The target was the carbon-phosphorus lyase complex accessory protein from Gammaproteobacteria.

Target sequence: MSKLTLTFLGTGGAQQVPAFGCHCIVCQRARKQPQYRRKPCSAMLEYNGSRTLIDAGLHDLAEQFTPEQINQFLLTHYHMDHVQGLFPLRWGVGDSIPVYGPPDEMGCDDLFKHPGILDFNHTLTAFETIQLQGLSITPLPLNHSKLTFGYLFTTPPSSNRLSDGYRRLARSYREFFVPAAA

Starting minibinder sequence: EDEDEDEDEPGNVVFVNGKARVRREGDITTIEVEPDDDEEIGSRLFFNMTRREARREARRFLRELARR

Predicted starting complex, target first:
């Protein structure tokens, strides 16, 4: 059984924390104590040797990763603050990198017109599960957003006994909330 | 209105069935979901969903398991 790891590299909105030019107590604390920073939305999912970047809001992805270290991108939606990090990456050198996401016809700016090494021909359909390296990924539409997906990640079971799974699930369900920026 | 923001705003809600550990290093948070030796179902992890939506889907999953 492979370990599933989700790393939040950034959980902030477009303005981030500390916000440019903001002198409030929250932003001043964030300048001094890095655990209070909120960088643009980016996450990293690792399973079975596969690395998926979920959204690409960070400005410095090219400094953190080589193209070979990113197996695919998985986008929630195409607002600028969730995809802005893709713009320099598309001119990279290497094999094509799949970009999964909602079937947004417009994308963001000229990403679809000039995709470079990014392959945007991986649109997903709500509720239709795909498999990546043995991980099941199910896109789920959000009620309040235009063409925006949440994702359910499901690892394979170790057996078929469902009654024991029900009791275990009821005990072990844990909610971890990592807030998005205001 | 506050309840609507807490439950209906998109966010980074993680809802895990299985063994999970949380680590923090600076502004980086990592959630590791480890397999259970006797796990009869896979782990579930919800990303970019409101708390209301994730709880609804988790409950639907539990109901479907109970029918099998």
């Amino acid at each position: 059984m492979s370990k599933l790891t989700l790393t939040f590299l950034g959980t902030g909105g477009a303005q981030q924390v500390p916000a440019f030019g903001c002198h409030c107590i929250v932003c001043q604390r964030a300048r001094k104590q890095p655990q209070y920073r909120r960088k643009p939305c980016s996450a990293m999912l690792e399973y079975n040797g596969s690395r998926t970047l979920i959204d690409a809001g960070l400005h410095d992805l090219a400094e953190q990763f080589t193209p070979e270290q990113i197996n695919q991108f998985l986008l929630t939606h195409y607002h600028m603050d969730h995809v802005q990090g893709l713009f320099p990456l598309r001119w990279g050198v290497g094999d094509s990198i799949p970009v999964y996401g909602p079937p947004d016809e417009m994308g963001c700016d000229d990403l679809f017109k000039h995709p470079g090494i990014l392959d945007f021909n991986h649109t997903l359909t709500a509720f239709e599960t795909i498999q990546l390296q043995g991980l099941s990924i199910t896109p789920l539409p959000l009620n309040h957003s235009k063409l925006t997906f949440g994702y359910l990640f499901t690892t394979p079971p170790s057996s078929n006994r469902l009654s024991d799974g029900y009791r275990r699930l009821a005990r072990s369900y844990r909610e971890f909330f990592v807030p998005a920026a205001a | 209105e506050d309840e609507d923001e807490d439950e209906d705003e998109p966010g980074n809600v993680v809802f895990v069935n299985g063994k999970a550990r949380v680590r923090r290093e600076g502004d980086i948070t990592t959630i590791e979901v480890e397999p259970d030796d006797d796990e009869e179902i896979g782990s579930r992890l919800f990303f970019n969903m409101t708390r209301r939506e994730a709880r609804r889907e988790a409950r639907r999953f539990l109901r479907e398991l109970a029918r099998r």

All structures and mutational effects described here were computed, not measured in experiments.

The first candidate, D27L, replaced a binder loop aspartate that lay against target Q35 and R37 and formed a salt bridge with K39. It ranked far worse than the starting design. The binder could no longer be placed reliably, so any explanation is tentative, but a hydrophobic leucine may have suited these polar surroundings poorly.

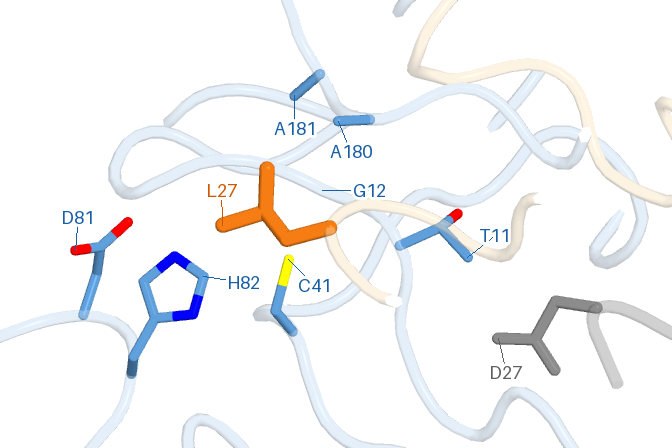
D27L is overlaid on the earlier pose, with the old side chain gray, the new one orange, and target residues including T11, D81 and H82 blue. Each close-up shows one of several predicted models, with close polar atoms joined by dashes; some don't hold up in repeat predictions, and the text doesn't count them.

I31W enlarged a residue in the binder's third strand that touched target F176 and shared a backbone hydrogen bond with L6. Predicted affinity was much lower. Tryptophan kept both interactions and reached target F8 and V178, but contacts with L169 and L142 were lost elsewhere, suggesting that its bulk disturbed the wider fit.

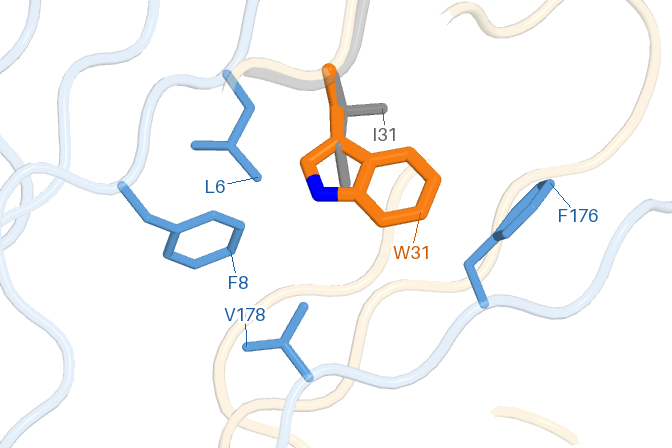
I31W is shown with target L6, F8, F176 and V178.

In the binder's helix, R51K exchanged an arginine that formed a salt bridge with target E175 and rested on F177. The ranking was essentially unchanged, and the mutation was not kept. Lysine retained only the F177 contact, so this salt bridge probably contributed little.

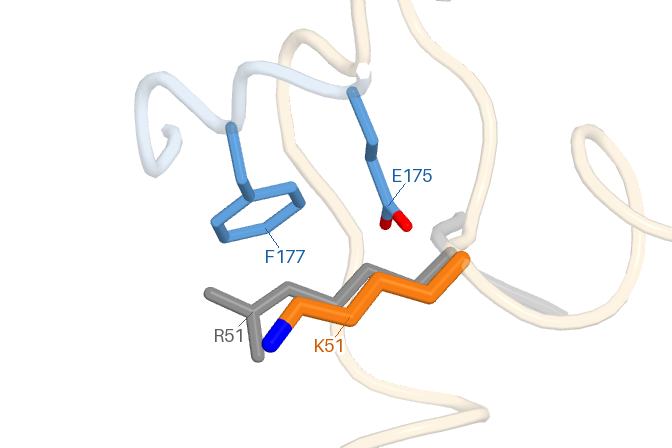
R51K is shown beside target E175 and F177.

E57I altered a helix glutamate that only grazed target L140. The calculation disfavored it. Isoleucine engaged L140 no better, while the binder lost contacts with target L169 and a backbone hydrogen bond to S158. The local contacts did not explain these losses.

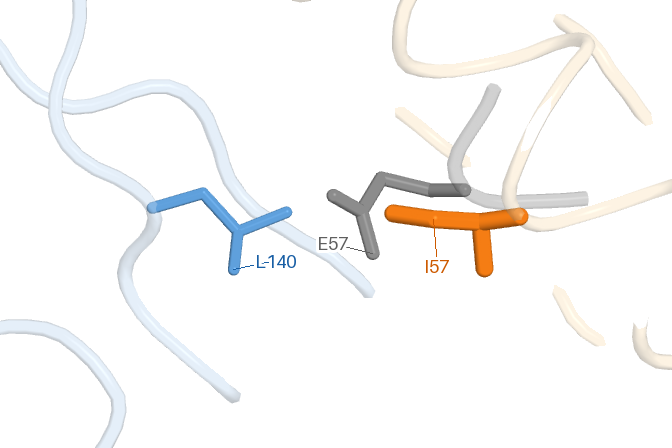
E57I is shown near target L140.

E32N/P35Y changed a third-strand glutamate touching target K3 and a loop proline touching M1. This candidate was predicted to bind more weakly. Asparagine hydrogen-bonded to target T5, and tyrosine to Y47 and the S2 backbone, but contacts with target L140, L142 and L169 disappeared. The new polar bonds may not have repaid the lost hydrophobic packing, though neither mutation could be blamed individually.

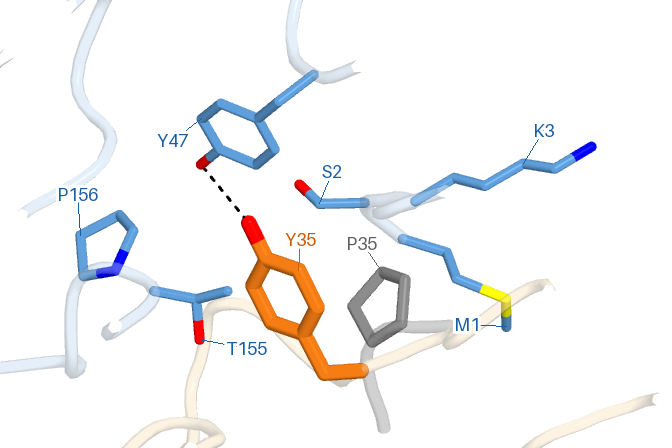
P35Y is shown with target M1, S2, Y47 and T155.

D37Q/L45S replaced a loop aspartate at the fringe of target S158 and a fourth-strand leucine nestled against L4, L6 and F153. The pair ranked worse, leaving the starting design as the current lead. Glutamine gained a backbone hydrogen bond to S158, while serine held onto F153 but lost L4 and L6. Thinning this hydrophobic cluster was a plausible cause, although not an isolated one.

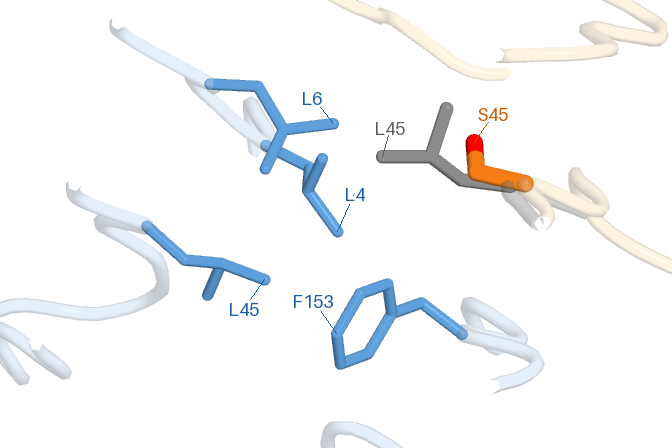
Binder mutation L45S is shown with target L4, L6 and F153.

D27S/F47P combined another substitution of the loop aspartate near target K39 with removal of a fourth-strand phenylalanine, which touched target L6, F8, A43, I54, T76 and F153 and paired with the Y151 backbone. Predicted affinity was higher, and this became the current lead. Serine retained only Q35, while proline, which has no backbone NH to donate, lay against target T76 and L142.

The pose shifted: binder L45 now paired with target Y151, and binder N17 hydrogen-bonded to the backbones of target L169 and S172. The fourth strand had apparently slid by two residues into a more favorable alignment, though neither mutation could be credited alone. The K39 salt bridge was evidently dispensable in this setting.

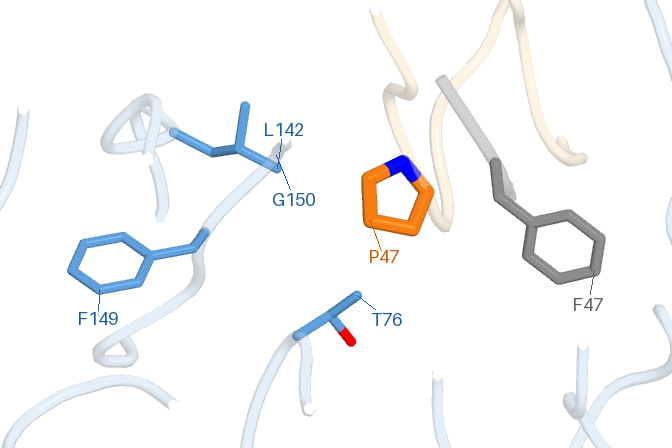
F47P is shown with the old binder overlaid on the new pose, near target T76, L142, F149 and G150.

E39D shortened a binder loop glutamate that now formed a salt bridge with target R168. Predicted affinity stayed about level, and the current lead was retained. Aspartate found no consistent partner, suggesting that this bridge was also of little value.

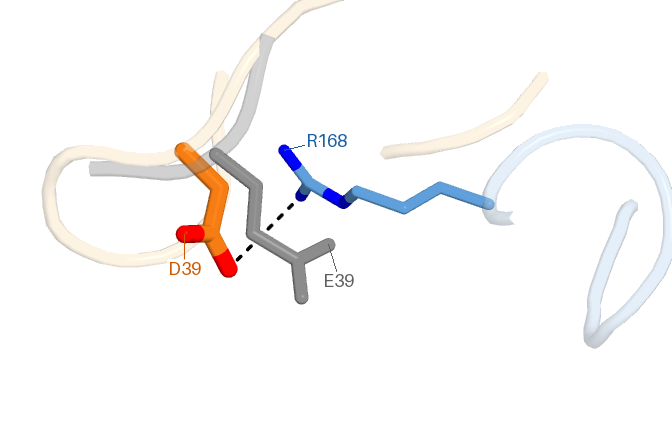
E39D is shown with target R168.

G26S/L62M changed a loop glycine that brushed target Q35 and a helix leucine resting on L169 and A170. The result was expected to be a weaker binder. Serine made fuller contact with Q35, but methionine kept only A170, and binder N17 and R44 lost hydrogen bonds to the target backbone. Loosening around L169 may have been responsible, with each mutation's share unresolved.

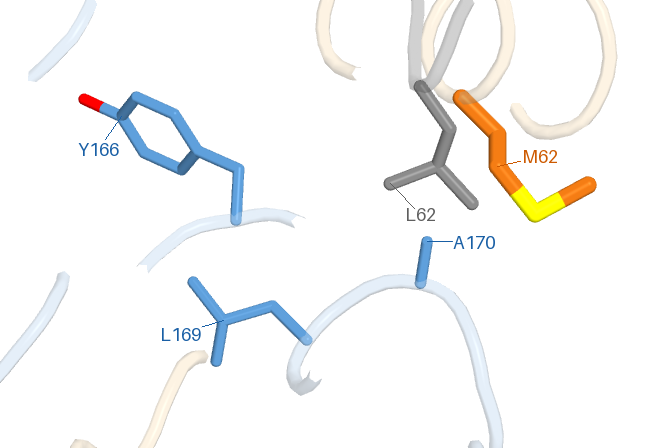
L62M is shown with target Y166, L169 and A170.

L45H replaced the fourth-strand leucine, now seated against target F8 and I54. It was strongly disfavored by the calculation. Histidine preserved the F8 contact and backbone pairing with Y151 but lost I54, and the hydrogen bonds from binder N17 and R44 again disappeared. As with serine earlier, a polar side chain seemed ill suited to hydrophobic neighbors.

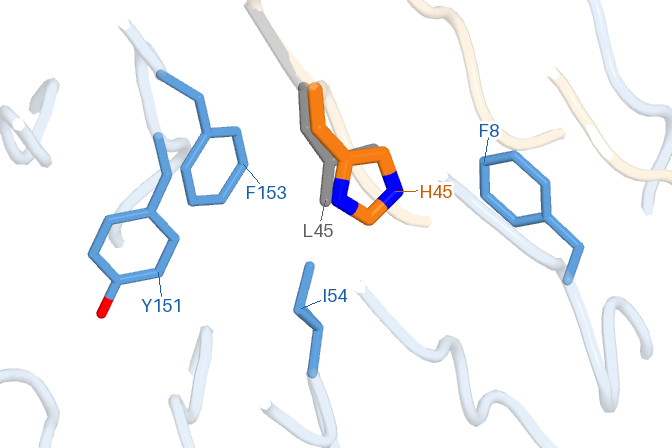
L45H is shown with target F8, I54, Y151 and F153.

One residue along, F46R replaced a phenylalanine lying against target L140 and L142. This candidate was predicted to bind far more weakly. No dependable bound arrangement emerged, perhaps because the leucines offered nothing to compensate for burying a charge.

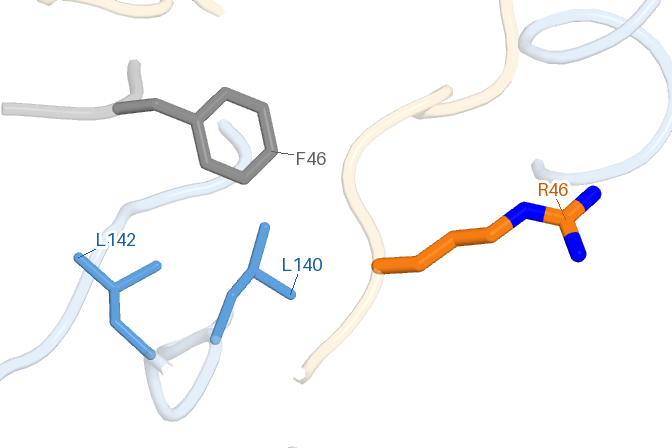
F46R is overlaid on the earlier pose beside target L140 and L142.

I41A trimmed a fourth-strand isoleucine that both touched target T155 and paired with its backbone. It ranked about the same and was not carried forward. Alanine preserved the pairing, so the main chain probably mattered more here than the side chain.

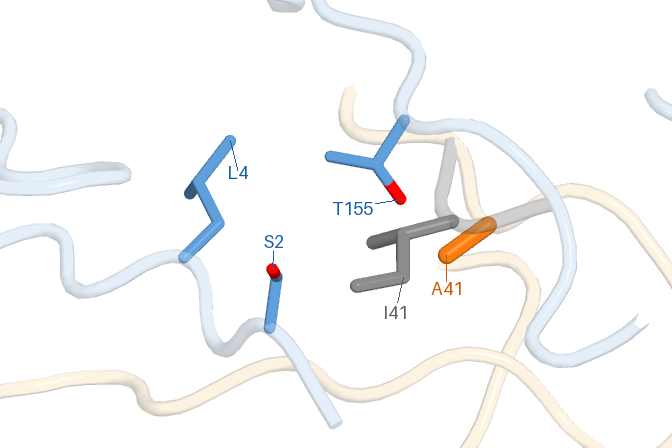
I41A is shown with target S2, L4 and T155.

F61N exchanged a helix phenylalanine that contacted target F127, L140, P141 and L142. The calculation favored it, and it joined D27S/F47P in the current lead. Asparagine stayed against L140 and hydrogen-bonded to the P141 backbone. Elsewhere, binder D38 gained a salt bridge to target R161, and binder E32 replaced E34 in bridging to target K3. A small amide satisfying a backbone group may have been worth more than the ring's broader contact.

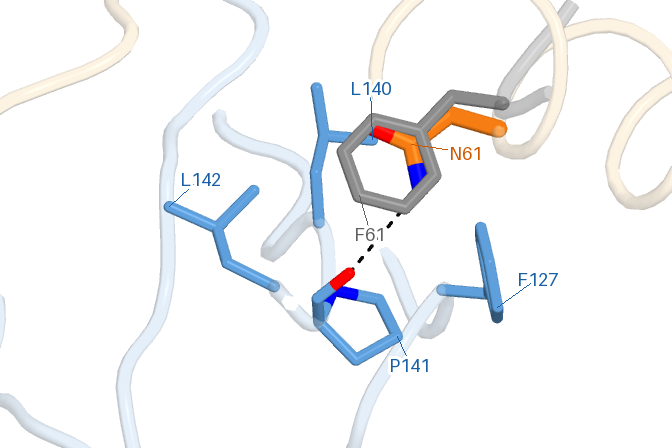
F61N is shown with target F127, L140, P141 and L142.

G42E added a side chain to a fourth-strand glycine that had only marginal contact with target F153, T154 and L169. The candidate was predicted to bind more tightly and became the current lead. Glutamate lay along target L152 and hydrogen-bonded to Y173, while binder N17 gained a backbone hydrogen bond to target R171. The new side chain probably filled unused space, and replacing glycine may also have steadied the strand.

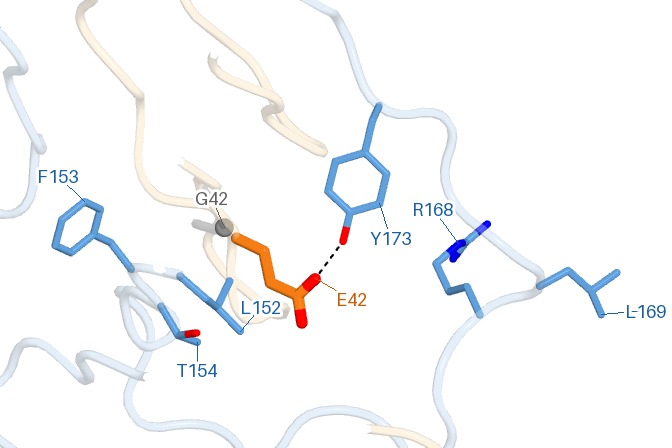
G42E is shown with target L152, F153, T154 and Y173.

I31K substituted the third-strand isoleucine, still touching target F176 and paired with L6. It ranked far worse than the current lead, and its position on the target was uncertain. Together with I31W, this suggested a hydrophobic site intolerant of both charge and extra bulk.

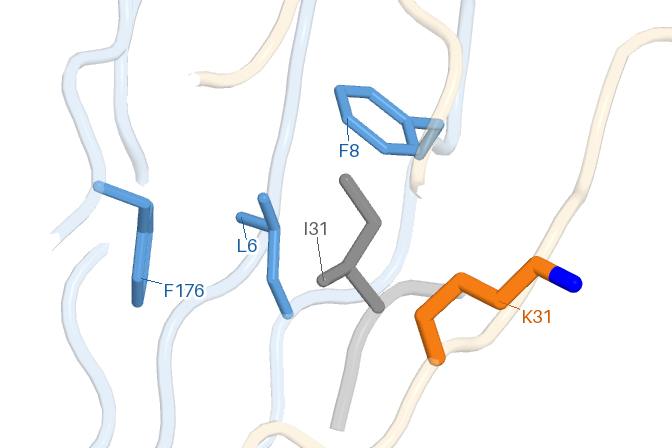
I31K is shown with target L6, F8 and F176.

The best design overall carried D27S/G42E/F47P/F61N. It ranked far better than the starting design, and its interface was predicted with confidence.

Final sequence: EDEDEDEDEPGNVVFVNGKARVRREGSITTIEVEPDDDEEIESRLFPNMTRREARREARRNLRELARR

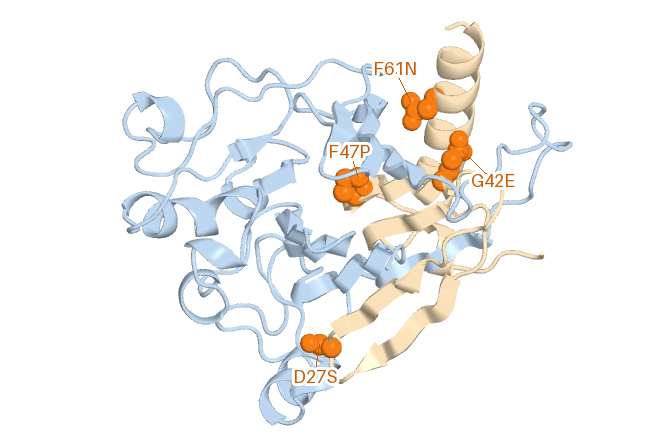
The final complex is shown with the target pale blue, the binder pale orange, and the side chains of D27S/G42E/F47P/F61N as orange spheres.

The predictions favored a binder that paired its strands with the target's: binder N12, V14 and V16 with target V178, F176 and R174; binder T29, I31 and V33 with target F8, L6 and L4; and binder I41, S43 and L45 with target T155, F153 and Y151. On this framework, they favored medium-sized aliphatic side chains at binder positions 31 and 45, and phenylalanine at 46 against target L140 and L142. Polar residues were preferred where they found a hydrogen-bond partner, as glutamate at 42 did in target Y173 and asparagine at 61 in the target P141 backbone. Serine at 27 and proline at 47 were favored as a pair.

The binder's side chain at 41 and its salt bridges from 39 and 51 appeared to matter little. The changes to avoid, according to the predictions, were charge or polarity at 31, 45 and 46, excess bulk at 31, aliphatic replacements at 27 and 57, and local contacts gained at the expense of the fit elsewhere.